# Changing a nanobody's interface with D,D-heptose 1,7-bisphosphate phosphatase

The target, D,D-heptose 1,7-bisphosphate phosphatase from the Terrabacteria group: MLYIFDLDDTLISSYMRNPGRVYDEWHVLPRRRERLAELLQEGHTIGIATNQAGVAFGHVTEVQVEAKIAAALLALGLPEDTPYEACYGHERGRLKEYRGKPRIICRKPSGHMIRELMARFPQATATGVVYVGDRPEDQAAAEDAGVQFRWAEDFFAEPMTLDAG

The starting nanobody: QVQLQESGGGLVQAGGSLRLSCAASGRTSSIDGMGWYRQAPGKERELVATINSNGNIIYADSVRGRFTIARDNAKNTVYLQMNSLNPEDTAVYYCNAYTFPGKDEEPIDYWGQGTQVTVSS

The site combined helical target residues such as Met16 and Phe57 with loops carrying His59, Arg21, Arg92 and Arg94. The binder met it mainly through CDR2 and CDR3. Residues are numbered sequentially along each chain, not by an antibody scheme. Nothing was made or tested, so all structures and binding effects are predictions.

Round 1. Lys103Arg and Glu106Asp changed the starting design's CDR3. Lys103 had lain against the like-charged target Arg17, while Glu106 had touched target Phe57 and formed a salt bridge with Arg92. The pair greatly weakened predicted binding. No reliable pose emerged, so why these charge-preserving replacements fared poorly was unclear.

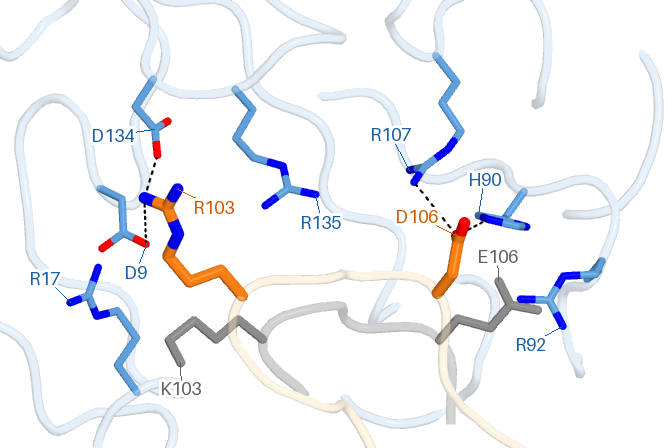
Lys103Arg and Glu106Asp near target Arg17 and Arg92, with old side chains gray, new ones orange and target residues blue. Throughout, dashed lines are the polar contacts of just the one model drawn; the discussion ignores those that don't recur across predictions.

Round 2. Asn52Thr replaced a CDR2 residue that had packed against target His59 and hydrogen-bonded to its backbone. Phe100Thr removed a CDR3 ring from target Met16, Arg21 and His59. With both adopted, the target was predicted to be held more tightly, and this variant became the current lead. Thr52 still touched His59, while Thr100 only grazed Met16. The pose shifted, bringing binder Thr50 against target Arg94 and giving binder Asn54 and Asn56 new hydrogen bonds to the backbone of target His59 and Gly58, respectively. This reseating of CDR2 may have outweighed the lost contacts.

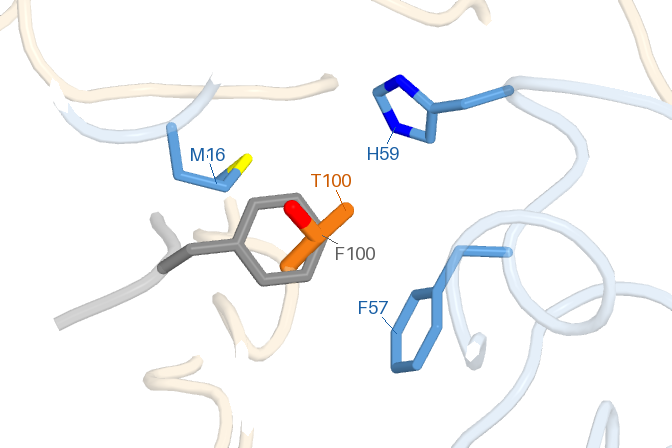
Phe100Thr beside target Met16, Phe57 and His59, with the earlier binder superposed.

Round 3. Glu106Pro and Asp109Gly removed acidic CDR3 side chains. Glu106 had by now only brushed target His90, but Asp109 had formed salt bridges with target Arg92 and Arg94. Following these replacements, modelled binding was far worse than the current lead's. The pose was uncertain, though losing negative charge beside arginines was a plausible cause.

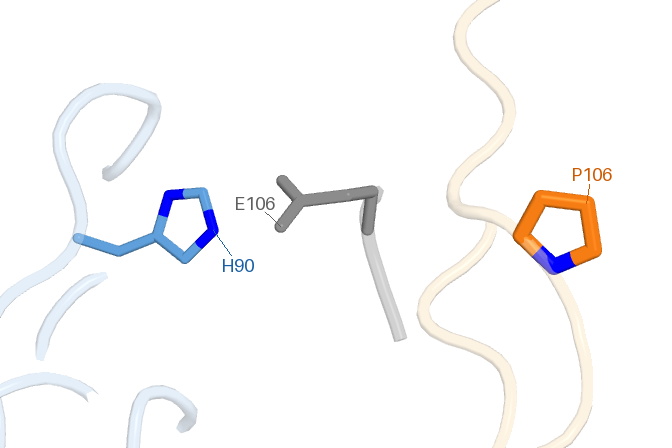
Glu106Pro beside target His90, superposed on the earlier pose.

Round 4. Ser53Gly and Ile58Lys in CDR2 came with Tyr98Asp in CDR3. Ser53 had scarcely reached target His59, Ile58 had rested on target Arg94 and Leu95, and Tyr98 on Phe57 and Arg94. Together they sharply reduced predicted binding and left no dependable pose. A lysine beside Arg94 may have been repelled, and aspartate could hardly replace the ring's packing.

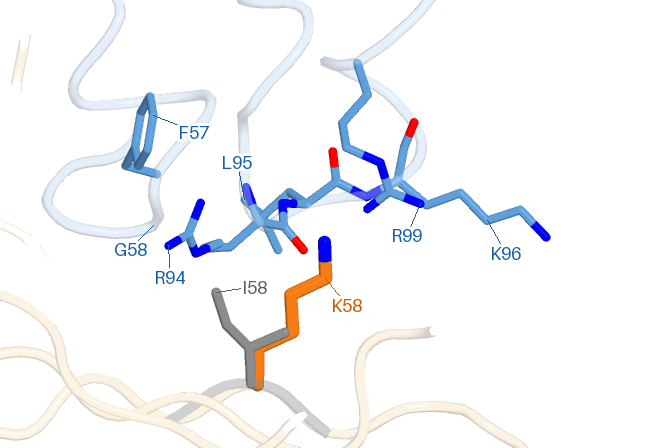
Ile58Lys near target Arg94 and Leu95, superposed on the earlier pose.

Round 5. Thr100Ile altered a light contact with target Met16, and Asp109Phe replaced the partner of target Arg92 and Arg94. With these adopted, the expected hold on the target was much weaker. The binder could not be placed with confidence. As in round 3, losing Asp109's charge was a suspect, but it was not tested alone.

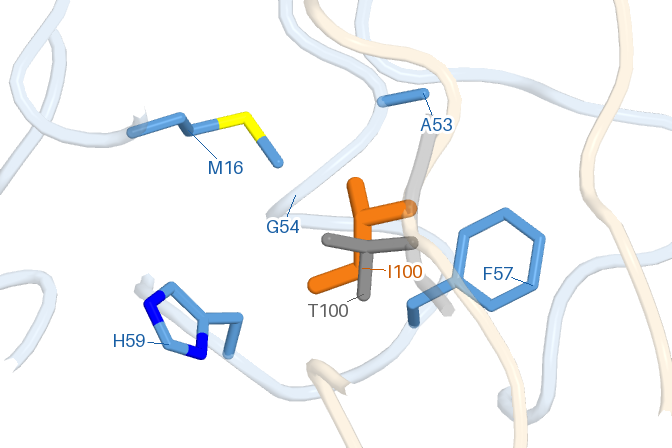
Thr100Ile near target Met16, Phe57 and His59.

Round 6. Thr99Val, Glu105Tyr and Glu106Asp all fell in CDR3. Thr99 had made no lasting contact, Glu105 had leaned on target Arg135, and Glu106 had grazed target His90. Following the replacements, predicted binding surpassed the current lead's, and all were carried forward. Val99 made no steady contact either. The backbone of Tyr105 hydrogen-bonded to target His90 and Arg107, and Asp106 formed a salt bridge with Arg92. Binder Asp104 also lost its closeness to the like-charged target Asp6. Better charge pairing probably helped, though no single replacement could be credited.

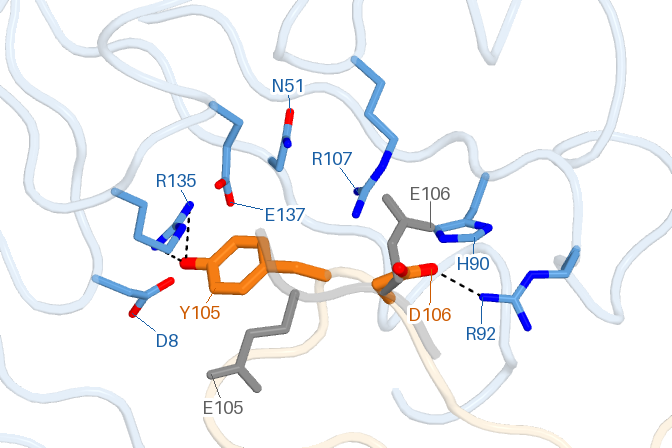
Glu105Tyr and Glu106Asp near target His90, Arg92, Arg107 and Arg135.

Round 7. Ile58Phe, Asp104His and Asp106Gln came next. Ile58 had packed against target Arg94 and Leu95, Asp104 had skimmed target Met16, Ala53 and Arg107, and Asp106 had paired with Arg92. The set greatly weakened computed binding, and no trustworthy pose was found. The lost salt bridge or crowding by the larger Phe58 could have been responsible.

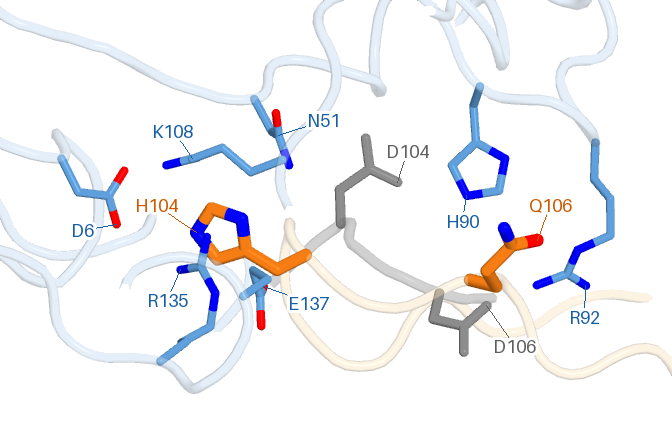
Asp104His and Asp106Gln near target His90, Arg92 and Arg135, superposed on the earlier pose.

Round 8. Ser53Thr enlarged a residue at the fringe of target His59. Tyr98Asn removed a side chain that had packed against target Phe57 and Arg94 and hydrogen-bonded to His59. With both adopted, the target was predicted to be held far more weakly. The pose was unresolved, but asparagine was probably too small to cover the same surface.

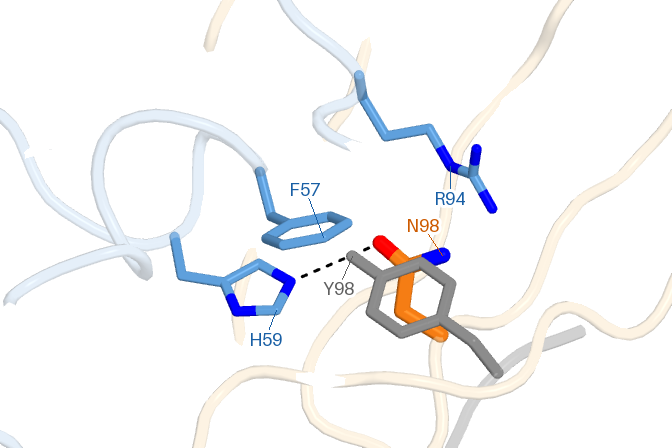
Tyr98Asn beside target Phe57, His59 and Arg94.

Round 9. Pro101Trp changed a CDR3 residue with no steady target contact. Following this replacement alone, modelled binding fell far below the current lead's, without a reliable pose. Contacts did not explain this. Proline may have shaped the loop, or tryptophan may have been too bulky.

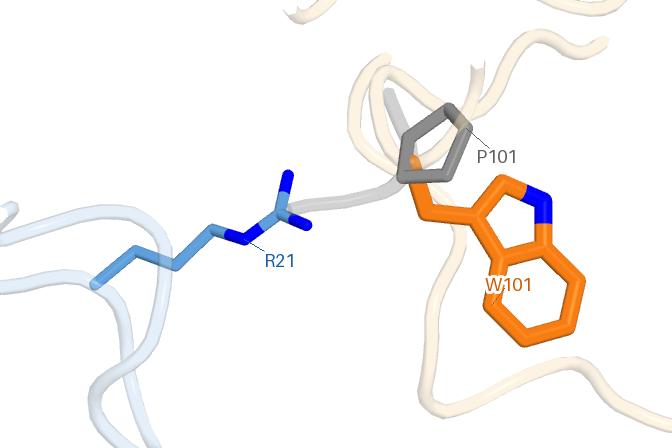
Pro101Trp near target Arg21, superposed on the earlier pose.

Round 10. Asn96Tyr, Thr100Gln and Pro107Gln spanned CDR3. Asn96 had hydrogen-bonded to target Arg94. Thr100 had touched target Met16 and Pro107 target Phe57 and Arg92, with their backbones bonding to Arg21 and Arg92, respectively. The combination severely weakened predicted binding and gave no credible pose. Losing Asn96's hydrogen bond or the proline's rigidity may have unsettled the loop.

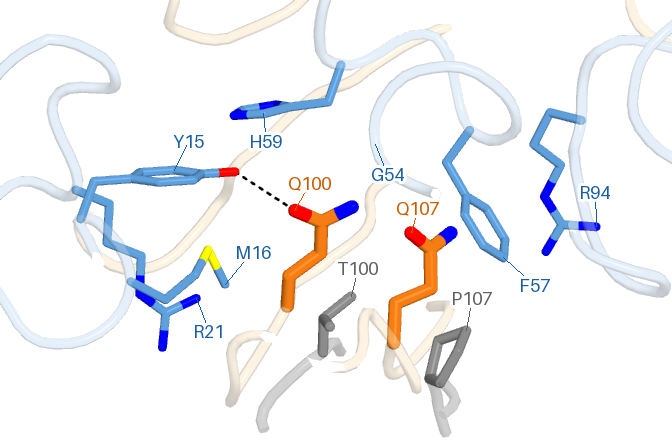
Thr100Gln and Pro107Gln near target Met16, Arg21 and Phe57.

Round 11. Thr52Ile changed a contact with target His59, and Tyr98Glu removed the ring lying against target Phe57 and Arg94. With these adopted, the expected hold was far weaker. Ile52 still touched His59, and Glu98 kept the hydrogen bond to His59 while gaining a salt bridge with Arg94. However, its packing against Phe57 was gone, as were the contacts of binder Leu47 with Arg94 and binder Pro107 with Arg92. The new charge pair apparently could not make up for lost packing.

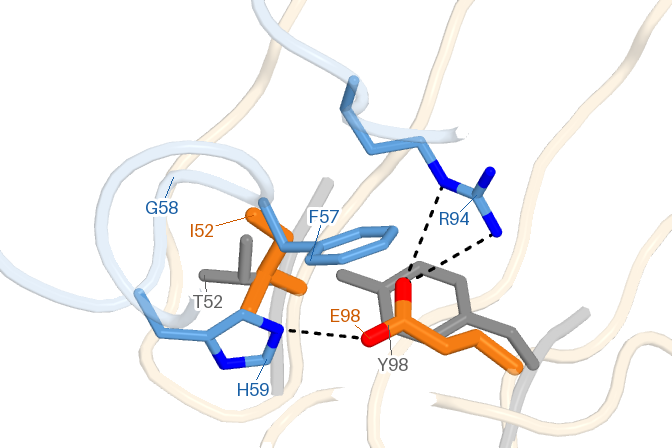
Tyr98Glu and Thr52Ile beside target Phe57, His59 and Arg94.

Round 12. Asp104Gln neutralized a residue in light contact with target Met16, Ala53 and Arg107. Following this replacement, the target was predicted to be bound about as well as by the current lead, which was retained. Gln104 hydrogen-bonded to target Arg135, suggesting that a neutral polar side chain could serve here too.

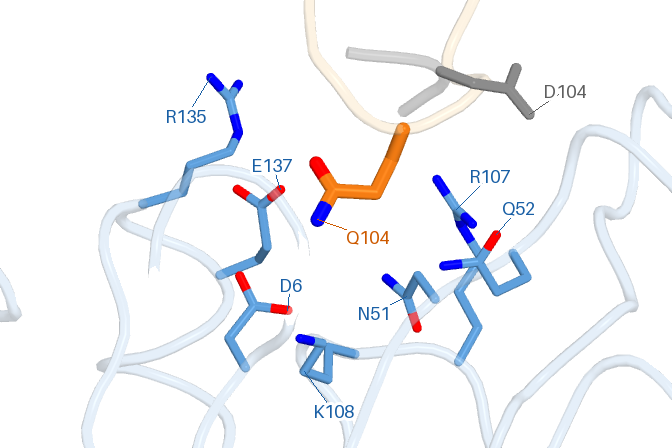
Asp104Gln near target Arg107, Arg135 and Glu137.

Round 13. Asn56Ser, Asp104Asn and Tyr105His were combined. Asn56 had hydrogen-bonded to the backbone of target Gly58 and His59, Asp104 had made only glancing contacts, and Tyr105's backbone had bonded to target His90 and Arg107. The set greatly weakened modelled binding. The binder took a different pose, with Ser56 and Asn104 lacking steady contacts and His105 against target Tyr23 and His59. Anchors in both loops seemed to have been lost.

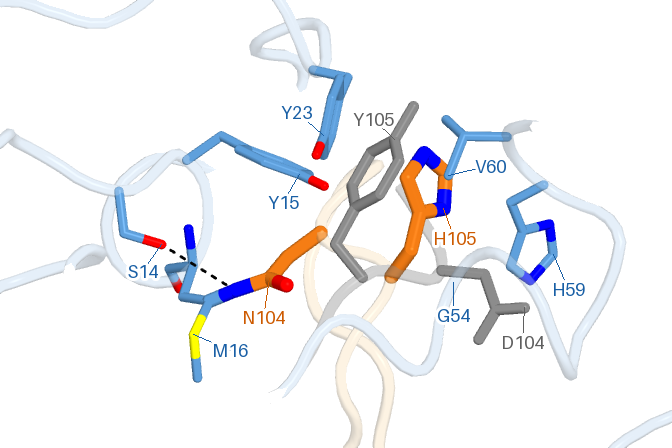
Tyr105His and Asp104Asn near target Met16, Tyr23 and His59, with the earlier binder superposed.

Round 14. Thr100Phe restored the original residue where threonine had touched target Met16 and bonded through its backbone to Arg21. With it adopted, the target was predicted to be held more tightly, making this the current lead. Phe100 kept that bond and packed against Met16, Phe57 and His59, probably filling space that threonine had left open. Binder Asp104 and Asp106 gained salt bridges with target Arg135 and Arg107, respectively, although Tyr105 lost its bond to Arg107. In hindsight, the gain in round 2 more likely came from Asn52Thr.

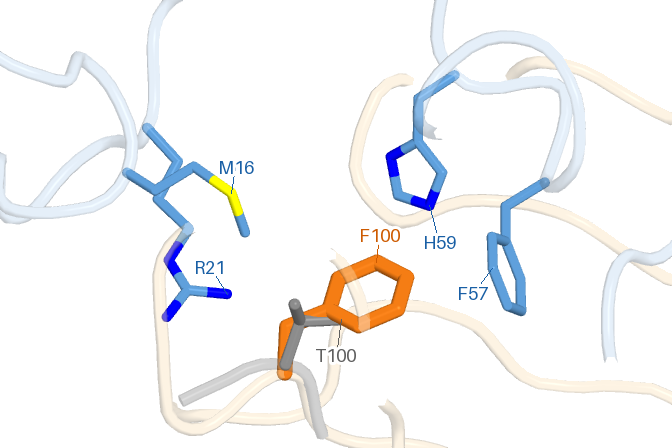
Thr100Phe beside target Met16, Arg21, Phe57 and His59.

Round 15. Thr52Asn, Tyr105Glu and Asp106Glu also restored original residues. Thr52 had touched target His59. Tyr105 had by now packed against target Met16, Ala53, Gly54 and Phe57 and hydrogen-bonded to Tyr15 and His90, while Asp106 had engaged His90 and Arg107. Following these replacements, computed binding was far worse than the current lead's. The pose shifted. Asn52 regained its bond to the His59 backbone and Glu106 paired with Arg92, but Glu105 merely brushed Arg135, and binder Leu47 and Thr50 left Arg94. The lost packing probably outweighed the gains.

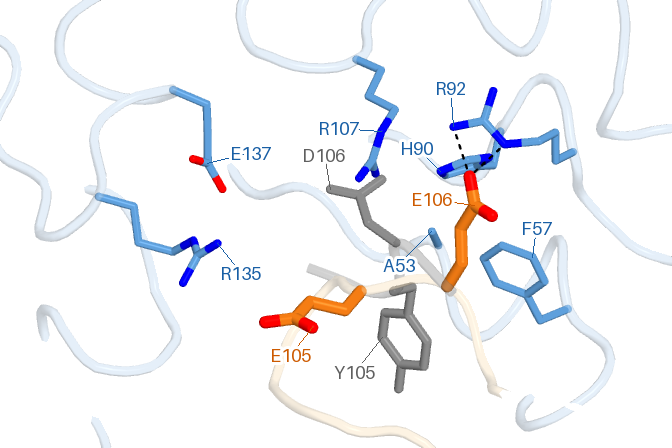
Tyr105Glu and Asp106Glu near target Ala53, Phe57, His90 and Arg107.

The best design came from round 14 and carried Asn52Thr, Thr99Val, Glu105Tyr and Glu106Asp. It was predicted to bind far better than the start, with a confidently modelled interface.

Its sequence: QVQLQESGGGLVQAGGSLRLSCAASGRTSSIDGMGWYRQAPGKERELVATITSNGNIIYADSVRGRFTIARDNAKNTVYLQMNSLNPEDTAVYYCNAYVFPGKDYDPIDYWGQGTQVTVSS

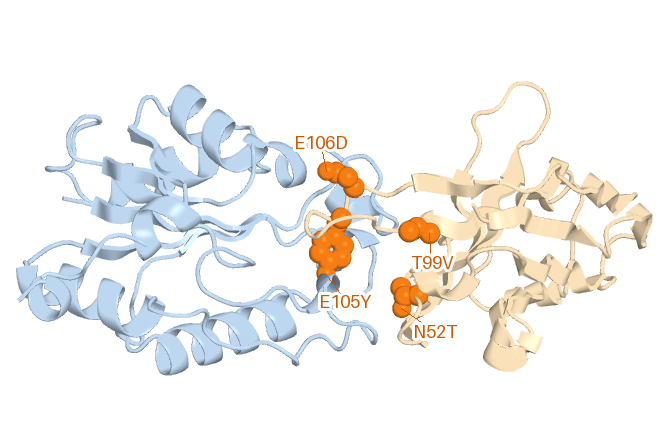
The whole final complex, with the target pale blue, the binder pale orange and side chains differing from the start as orange spheres.

The predictions favored aromatic side chains at binder positions 98, 100 and 105, around target Met16, Phe57 and His59. The evidence was most direct for Phe100, which was tested alone. In CDR2, they favored Thr52 against target His59, asparagines at 54 and 56 to bond to the target backbone, and Ile58 against target Arg94 and Leu95.

The favored charges complemented the target's: binder Asp32 met Arg21, Asp106 met Arg107, Asp109 met Arg94, and Lys103 met Asp6 and Asp134. Position 104 tolerated aspartate or glutamine. The predictions argued against tryptophan at 101 and, less directly because other replacements came along, against smaller polar residues at 98, removing the acids at 106 or 109, and replacing Pro107.